The target is a SnoaL-like domain-containing protein from Hymenobacter.

Target sequence: MNTPTALLAPVSPPSSDPLAQTARRVFQHLLLGFQTADLAAVLACFTEDATIEYPYAPQIGSATRLDGKPAIGQYLQHALQGMPTLIFSQLHFAHDVAQGIHWAEVHCEAPVPGTDRTYRQDYVMRFELRGEQIRHHREYWNQLAAREAFGGPEEARQLFTPTAPTL

Starting nanobody, numbered sequentially along the chain: QVQLQESGGGLVQAGGSLRLSCAASGSISRIDFMGWYRQAPGKLRELVAAIMSSDRIFYADSVKGRFTISRDNAKNTVYLQMNSLKAEDTAVYYCNAALQSGRRSVRYWGQGTQVTVSS

Structure prediction before any mutation:
Amino acid sequence: MNTPTALLAPVSPPSSDPLAQTARRVFQHLLLGFQTADLAAVLACFTEDATIEYPYAPQIGSATRLDGKPAIGQYLQHALQGMPTLIFSQLHFAHDVAQGIHWAEVHCEAPVPGTDRTYRQDYVMRFELRGEQIRHHREYWNQLAAREAFGGPEEARQLFTPTAPTL
Amino acid sequence: QVQLQESGGGLVQAGGSLRLSCAASGSISRIDFMGWYRQAPGKLRELVAAIMSSDRIFYADSVKGRFTISRDNAKNTVYLQMNSLKAEDTAVYYCNAALQSGRRSVRYWGQGTQVTVSS
Repeated sequence: MNTPTALLAPVSPPSSDPLAQTARRVFQHLLLGFQTADLAAVLACFTEDATIEYPYAPQIGSATRLDGKPAIGQYLQHALQGMPTLIFSQLHFAHDVAQGIHWAEVHCEAPVPGTDRTYRQDYVMRFELRGEQIRHHREYWNQLAAREAFGGPEEARQLFTPTAPTL
Repeated sequence: QVQLQESGGGLVQAGGSLRLSCAASGSISRIDFMGWYRQAPGKLRELVAAIMSSDRIFYADSVKGRFTISRDNAKNTVYLQMNSLKAEDTAVYYCNAALQSGRRSVRYWGQGTQVTVSS
């Protein structure tokens, strides 16, 4: 079947391994779901018992682990409302098919709502499948980039705080 | 209420050009993002070109060098100049914008405009 082109196409060479091909296709669908703000499409990429881990999230006071699709759905619904426009590029894959572990690097840019700033991030993501769905997803990202976009300097934080007084 | 109005689609021969426009109207406090997606029958919707409030511009690799996005901030309008059109550019083209509405950034989609490239 035909797949999306351009932004979801990996920079990495094609793989002949069927498990790697499946992993790439599933991950590309995940990215497209985020890019179009289609929560249902994003959630369809996960098994019912899926987990997501954010190892660097505690550095900015966010949740480190989501267990099960309902928790993932609640979190992502909130996150997409705060930053619904994500543009991905420079998708690279690496596969350890013997262990069923897949890695992706991907660049992301998003406007910071209500400002002229752009959130820029280079993600490293590790995932494992069951069938054509993600069972485990671990996502590493630069917390300084997130803090500069959303949590610092103090003036930027005030712009994103609901009901914050105007200075 | 916010509306996106697309125009400029149509039938064109391969190698030809079209110019799409998308005007945003309604109660708009800020435009964080405006851009174009396309969807051919049986395929997933893909991002074609976009311009952010920071003036950062993005193009899909398949259209880079052939398509040019621009905007007129006074009219809240984005344009897509499509040159050297190919049969594979045949799709419905959708305007998309992320607009500040109160305290949220809300995504809006246009109705779509058909672009058909014939040989």

All structures and binding effects described here are computed predictions, and none has been measured.

The first design carries R56M in the binder's CDR2, where the arginine forms a salt bridge with target E109 while lying near the like-charged target R120. It is expected to be a far weaker binder than the starting nanobody, which remains the working design. No reliable bound pose emerges. Methionine cannot pair with a carboxylate, so the salt bridge probably outweighs the nearby repulsion.

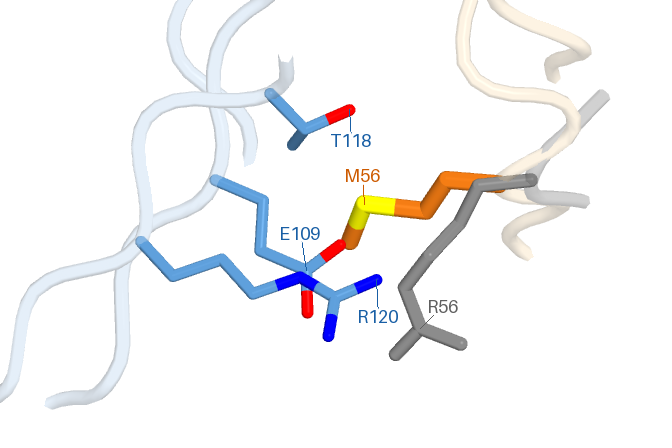
R56M overlaid on the earlier pose, with the old side chain in gray, the new one in orange and target E109, T118 and R120 in blue. These views use one predicted model apiece and draw its polar contacts as dashes; the discussion ignores those that don't recur across predictions.

F58V and R107Y come next. Binder F58, in CDR2, rests on target I87, while R107, in CDR3, touches target A37 and hydrogen-bonds to the target backbone at Q35 and P84. A much weaker binder is expected, and neither mutation is kept. The complex cannot be modelled with confidence, and the two effects cannot be separated.

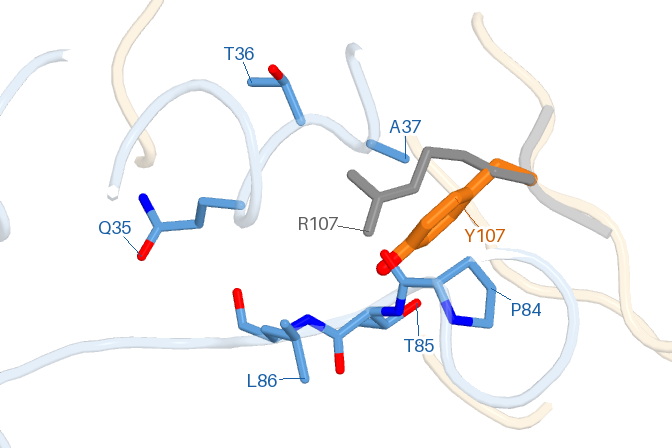
R107Y overlaid on the earlier pose, beside target Q35, A37 and P84.

Another design pairs S53P with F58I in CDR2. The serine hydrogen-bonds to the backbone of target T115, and the phenylalanine lies against target I87. This variant is expected to be a stronger binder and becomes the working design. The proline settles against target P111, while the isoleucine only grazes target L7, I87 and E109. Binder M52 loses target I87 and E109, and binder S54 its hydrogen bond to target T118. Proline may compensate by stiffening the loop, though neither mutation can be credited alone.

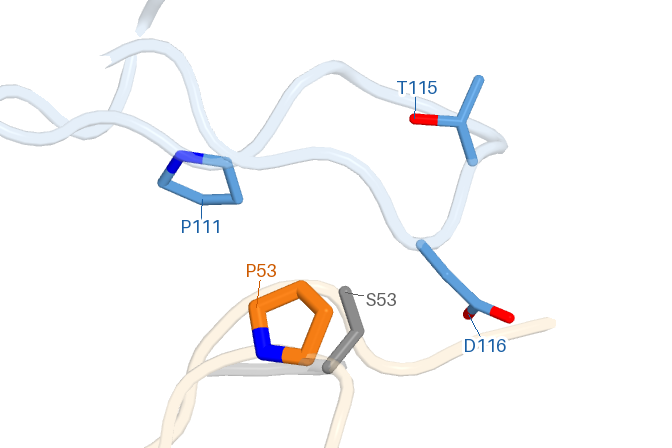
S53P with target P111, T115 and D116.

Y59H in CDR2 and A98P in CDR3 alter residues that only brush target L7 and T85, respectively. The pair is expected to give a far weaker binder and is discarded. There is no dependable pose, and such light contacts explain little, although proline might distort the base of CDR3.

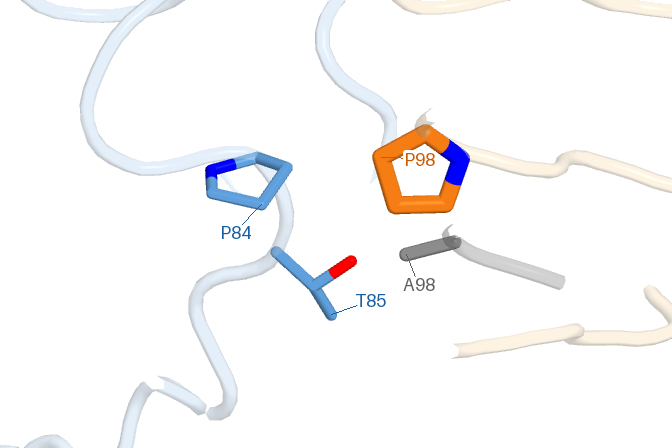
A98P near target P84 and T85.

R56K changes the partner of target E109, and the accompanying S105F replaces a CDR3 serine lying against target P113. The expectation is a much weaker binder, so the working design stands. With no credible pose, the cause is uncertain: lysine may lack arginine's reach, or phenylalanine may crowd the interface.

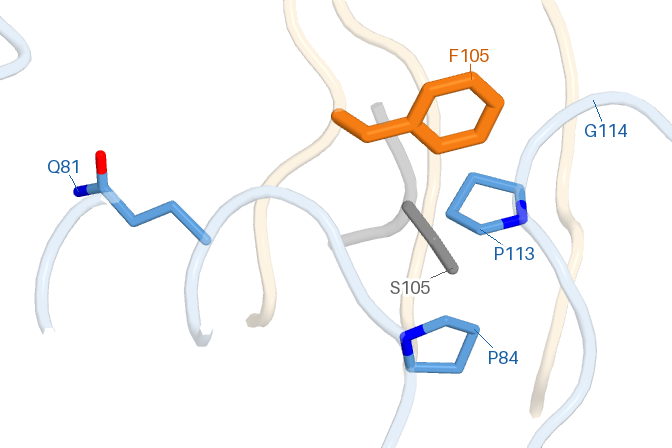
S105F with target Q81, P84, P113 and G114.

The next design combines M52F, at a CDR2 position touching target A110 and P111, with S101E, at a CDR3 position without lasting target contact. It is expected to be a stronger binder, and both mutations are carried forward. The phenylalanine keeps the old contacts and extends to target I87, E109 and T118, while the glutamate stays unengaged. Target P111 gains binder F33 and loses binder P53, binder L44 reaches target P4, and binder S54 regains its bond to target T118. Broader packing by the ring is the likeliest explanation, though M52F is not tested alone.

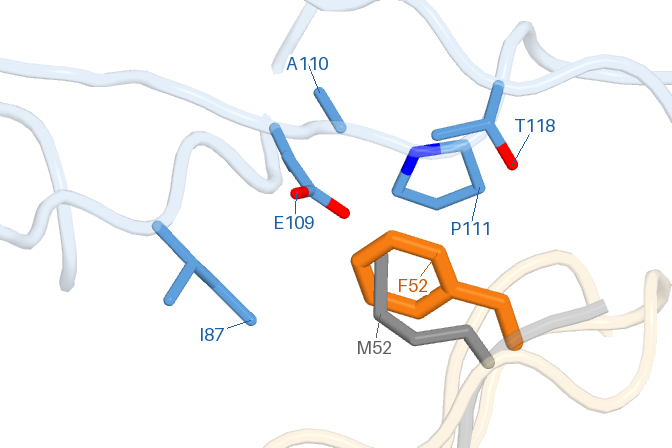
M52F among target I87, E109, A110, P111 and T118.

In CDR1, D32Y replaces an aspartate that touches target P113 and hydrogen-bonds to the backbone of target G114. Expected to be a stronger binder, this variant takes over as the working design. The pose shifts, and the tyrosine lies against target P84, P111 and P113 while bonding to the backbone of target T85. Binder R30 releases target G114 and T115, but framework Y37 and E46 gain hydrogen bonds to target Q35 and the target A6 backbone, and binder S54 meets target D116. Aromatic rings stack well on prolines, which probably makes tyrosine a better match for this patch.

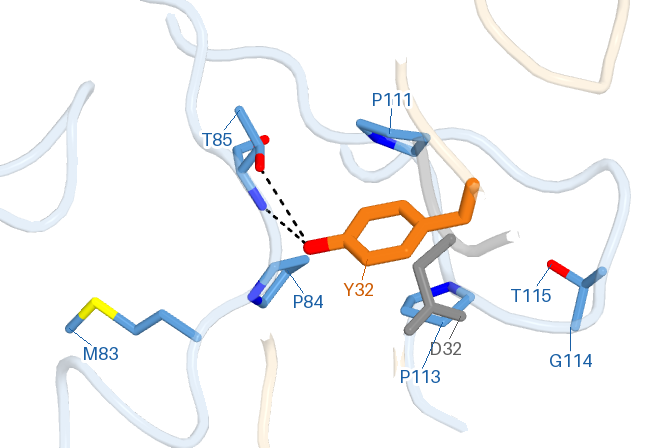
D32Y with target P84, T85, P111, P113 and G114.

S105N changes a binder serine that now hydrogen-bonds to the target backbone at M83 and, through its own main chain, at Q81. The result is expected to be a weaker binder and is not kept. Asparagine bonds to the backbone of target Q81 and G82 and touches target P84 and P113. However, binder Y32 loses target P84 and T85, and binder Y37 switches from the side chain of target Q35 to its backbone. The larger residue may be intruding on Y32's site.

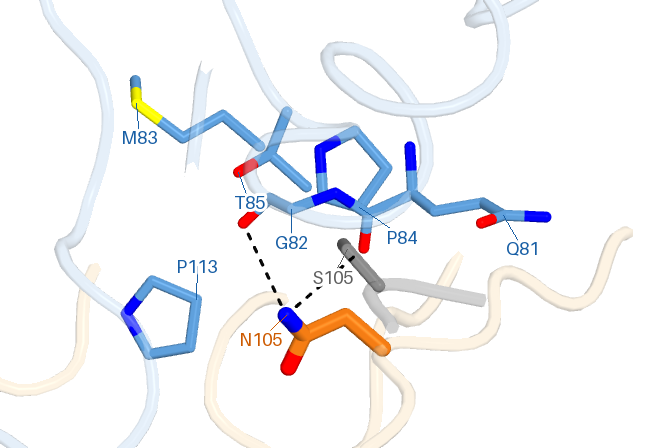
S105N with target Q81, G82, M83, P84 and P113.

L99I affects a CDR3 residue with no persistent target contact. A weaker binder is expected, and leucine stays. Isoleucine also makes no stable contact, and although binder E46 loses its bond to target A6, the contacts offer no direct explanation.

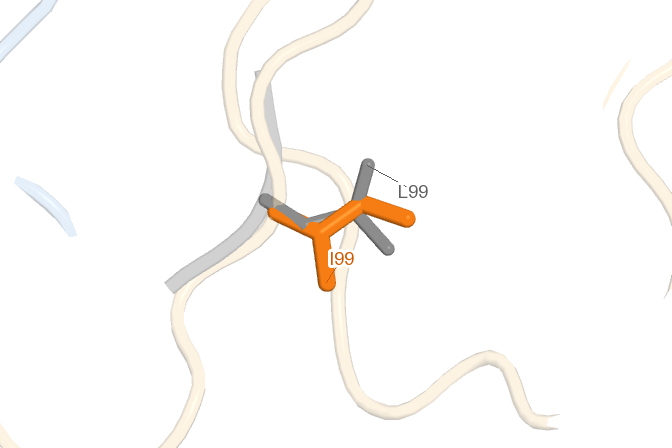
L99I, with no target residue close enough to be drawn.

S105N is then combined with R104K, changing both the serine bonded to target Q81 and M83 and a CDR3 arginine that skims target Q81. This design is expected to be a weaker binder and is set aside. Lysine remains just as peripheral. Asparagine keeps the main-chain bond to target Q81 and adds contacts, yet binder Y32, Y37 and E46 lose their bonds to target T85, Q35 and A6, respectively. Local gains appear to be paid for elsewhere.

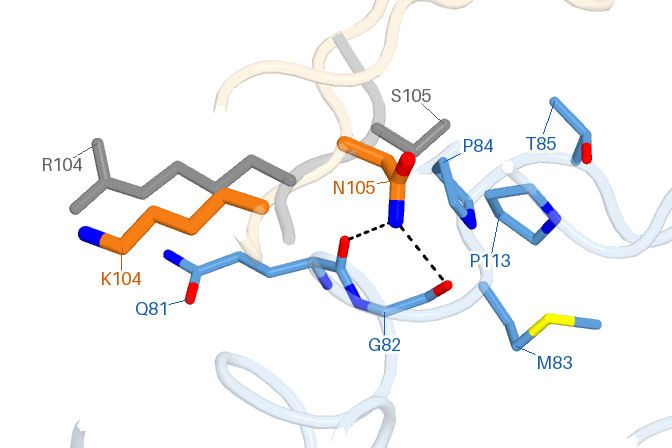
S105N and R104K near target Q81, G82, M83 and P84.

A further design makes S105N, at that same backbone-bonded serine, together with M34A, at a CDR1 position that does not engage the target. It too is expected to be a weaker binder, leaving the working design unchanged. Asparagine makes the contacts it made alone, and alanine has no lasting ones. In all three S105N designs, binder Y32 loses its bond to target T85 and binder Y37 its bond to the target Q35 side chain, suggesting a shared cause.

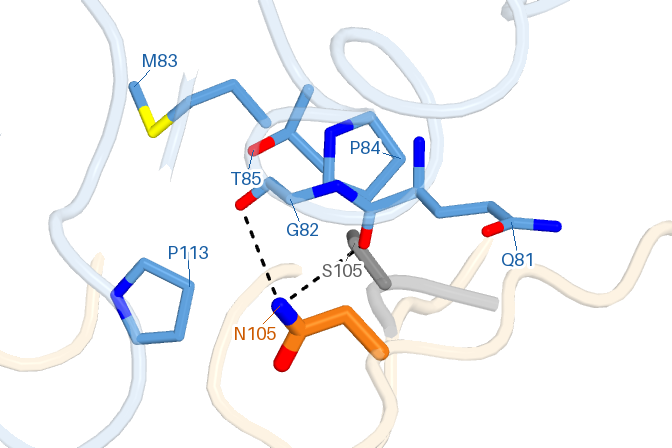
S105N in the double mutant, with target Q81, G82, P84 and T85.

R103G and R104K alter neighbouring CDR3 arginines, the first grazing target Q81, G82, Q158 and T163, the second only Q81. The variant is expected to be about as strong a binder as the working design, which is retained. Glycine just reaches target G82, and lysine rests on target Q81. Neither arginine seems essential.

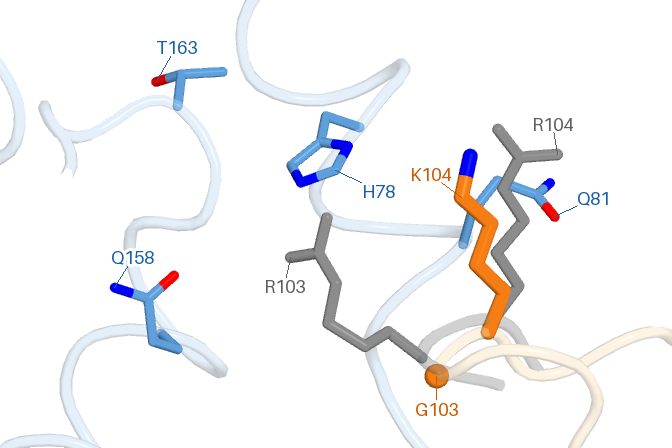
R103G and R104K with target H78, Q81, Q158 and T163.

F52N replaces the binder ring covering target I87, E109, A110, P111 and T118, while R103K changes the arginine loosely touching target Q81 and its surroundings. Together they are expected to make a far weaker binder and are dropped. No trustworthy pose results. Since position 103 has just tolerated glycine, the small polar residue at 52 is the likelier cause.

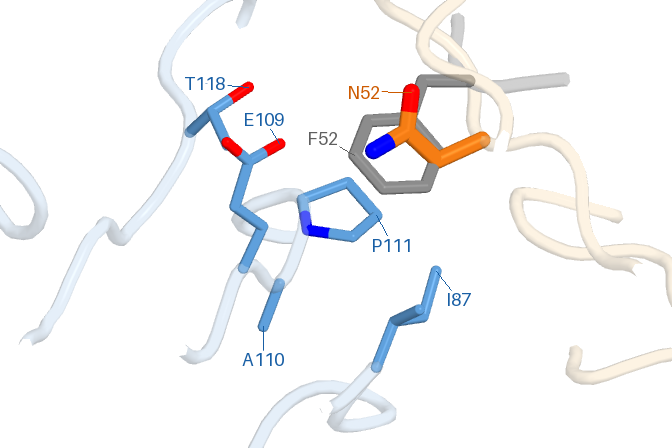
F52N facing target I87, E109, A110, P111 and T118.

R107T acts on a binder arginine that now touches target A37 and hydrogen-bonds to the target backbone at L80, M83 and P84. The design is expected to be a much weaker binder, so arginine stays. Threonine scarcely reaches target A37 and P84, and binder Y32 and S105 lose their bonds to target T85 and M83. A few contacts form elsewhere, but they apparently cannot replace a long side chain donating hydrogen bonds to clustered carbonyls.

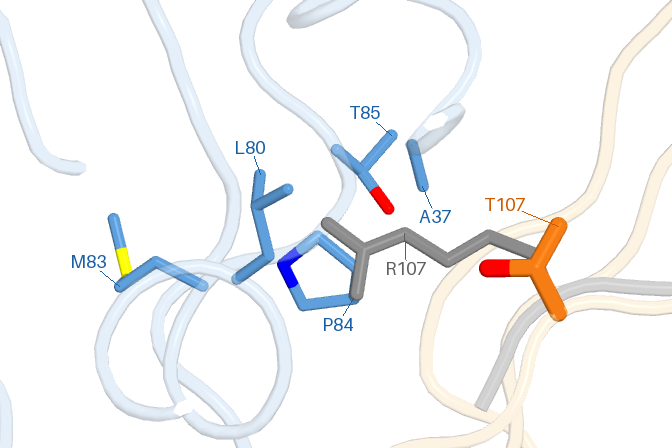
R107T with target A37, L80, M83 and P84.

Y32A removes the CDR1 tyrosine that spans target P84, P111 and P113 and bonds to target T85. A far weaker binder is expected, and the mutation is rejected. The pose shifts, alanine touches only target P113, and binder F33, S54 and S105 also lose contacts. The tyrosine probably helps hold the surrounding interface in place.

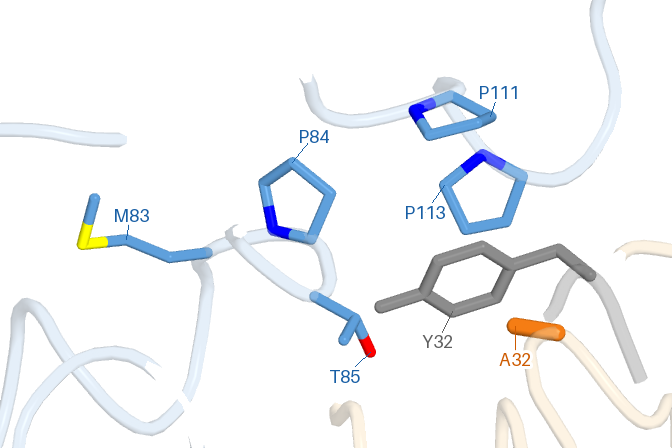
Y32A beside target P84, T85, P111 and P113.

Y32H puts a different ring on those target prolines, and the accompanying S54Y enlarges a CDR2 serine touching target D116. This combination is expected to be a weaker binder and is not adopted. Histidine keeps only target P113, and binder F33 loses target I87 and P111, although the new tyrosine meets target T115 and D116. Poorer coverage of the prolines would fit the alanine result, but S54Y may contribute.

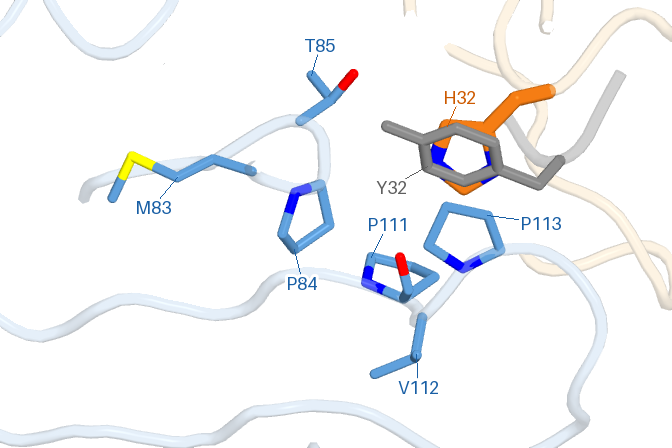
Y32H beside target P84, T85, P111 and P113.

A98T and R107T together change the binder alanine that brushes target T85 and the arginine bonded to target L80, M83 and P84. The variant is expected to be a far weaker binder and is discarded. It cannot be placed reliably on the target. R107T alone is already very costly, so little can be inferred about A98T.

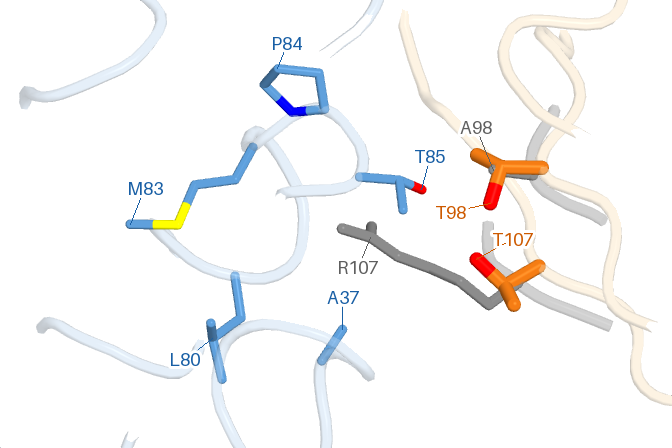
R107T and A98T overlaid on the earlier pose, with target A37, L80, M83, P84 and T85.

F52L substitutes an aliphatic side chain for the binder ring lying across target I87, E109, A110, P111 and T118. A much weaker binder is expected, and phenylalanine is retained. No convincing pose is found. Since methionine and asparagine also appear in poorer designs, the site probably favors a broad, flat ring over hydrophobicity alone.

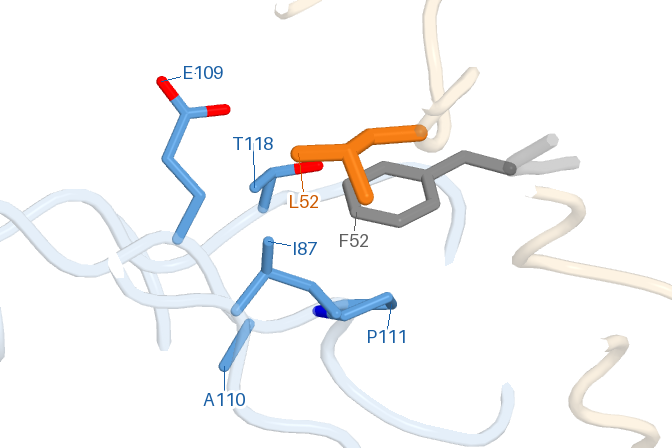
F52L facing target I87, E109, A110, P111 and T118.

The best design overall carries D32Y, M52F, S53P, F58I and S101E. It is expected to be a far stronger binder than the starting nanobody, and its interface is modelled with confidence.

Final sequence: QVQLQESGGGLVQAGGSLRLSCAASGSISRIYFMGWYRQAPGKLRELVAAIFPSDRIIYADSVKGRFTISRDNAKNTVYLQMNSLKAEDTAVYYCNAALQEGRRSVRYWGQGTQVTVSS

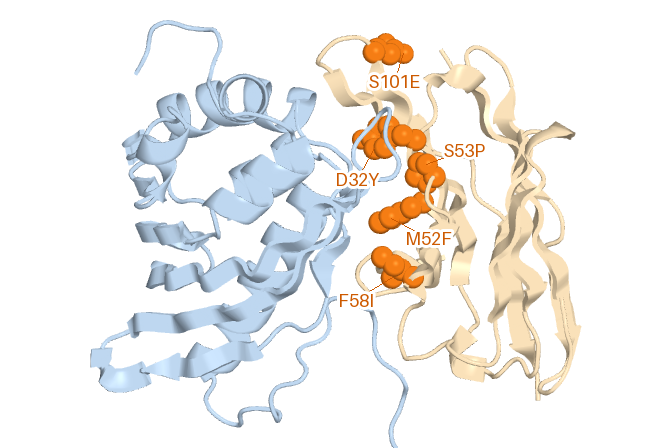
The final complex, with the target in pale blue, the binder in pale orange and the side chains that differ from the start as orange spheres.

Against this target, the predictions favor aromatic packing supported by well-placed polar groups. At binder position 32 they favor tyrosine, covering target P84, P111 and P113 and bonding to the T85 backbone. At 52 they favor phenylalanine, spread over the target strands bearing I87, E109 to P111, and T118. Arginine is preferred at 107, to reach the target backbone at L80, M83 and P84, and at 56, to pair with target E109, while a small serine suits 105. Binder F33 and framework Y37, L44, E46, L47 and W109 extend the modelled interface, though none is varied.

The predictions disfavor smaller side chains at binder positions 32, 52 and 107, loss of charge at 56, and added bulk at 105. Positions 103 and 104 appear more forgiving, but L99I shows that even a conservative change without target contact can lower predicted affinity. New contacts seem to be worth little when they come at the expense of those made by binder Y32.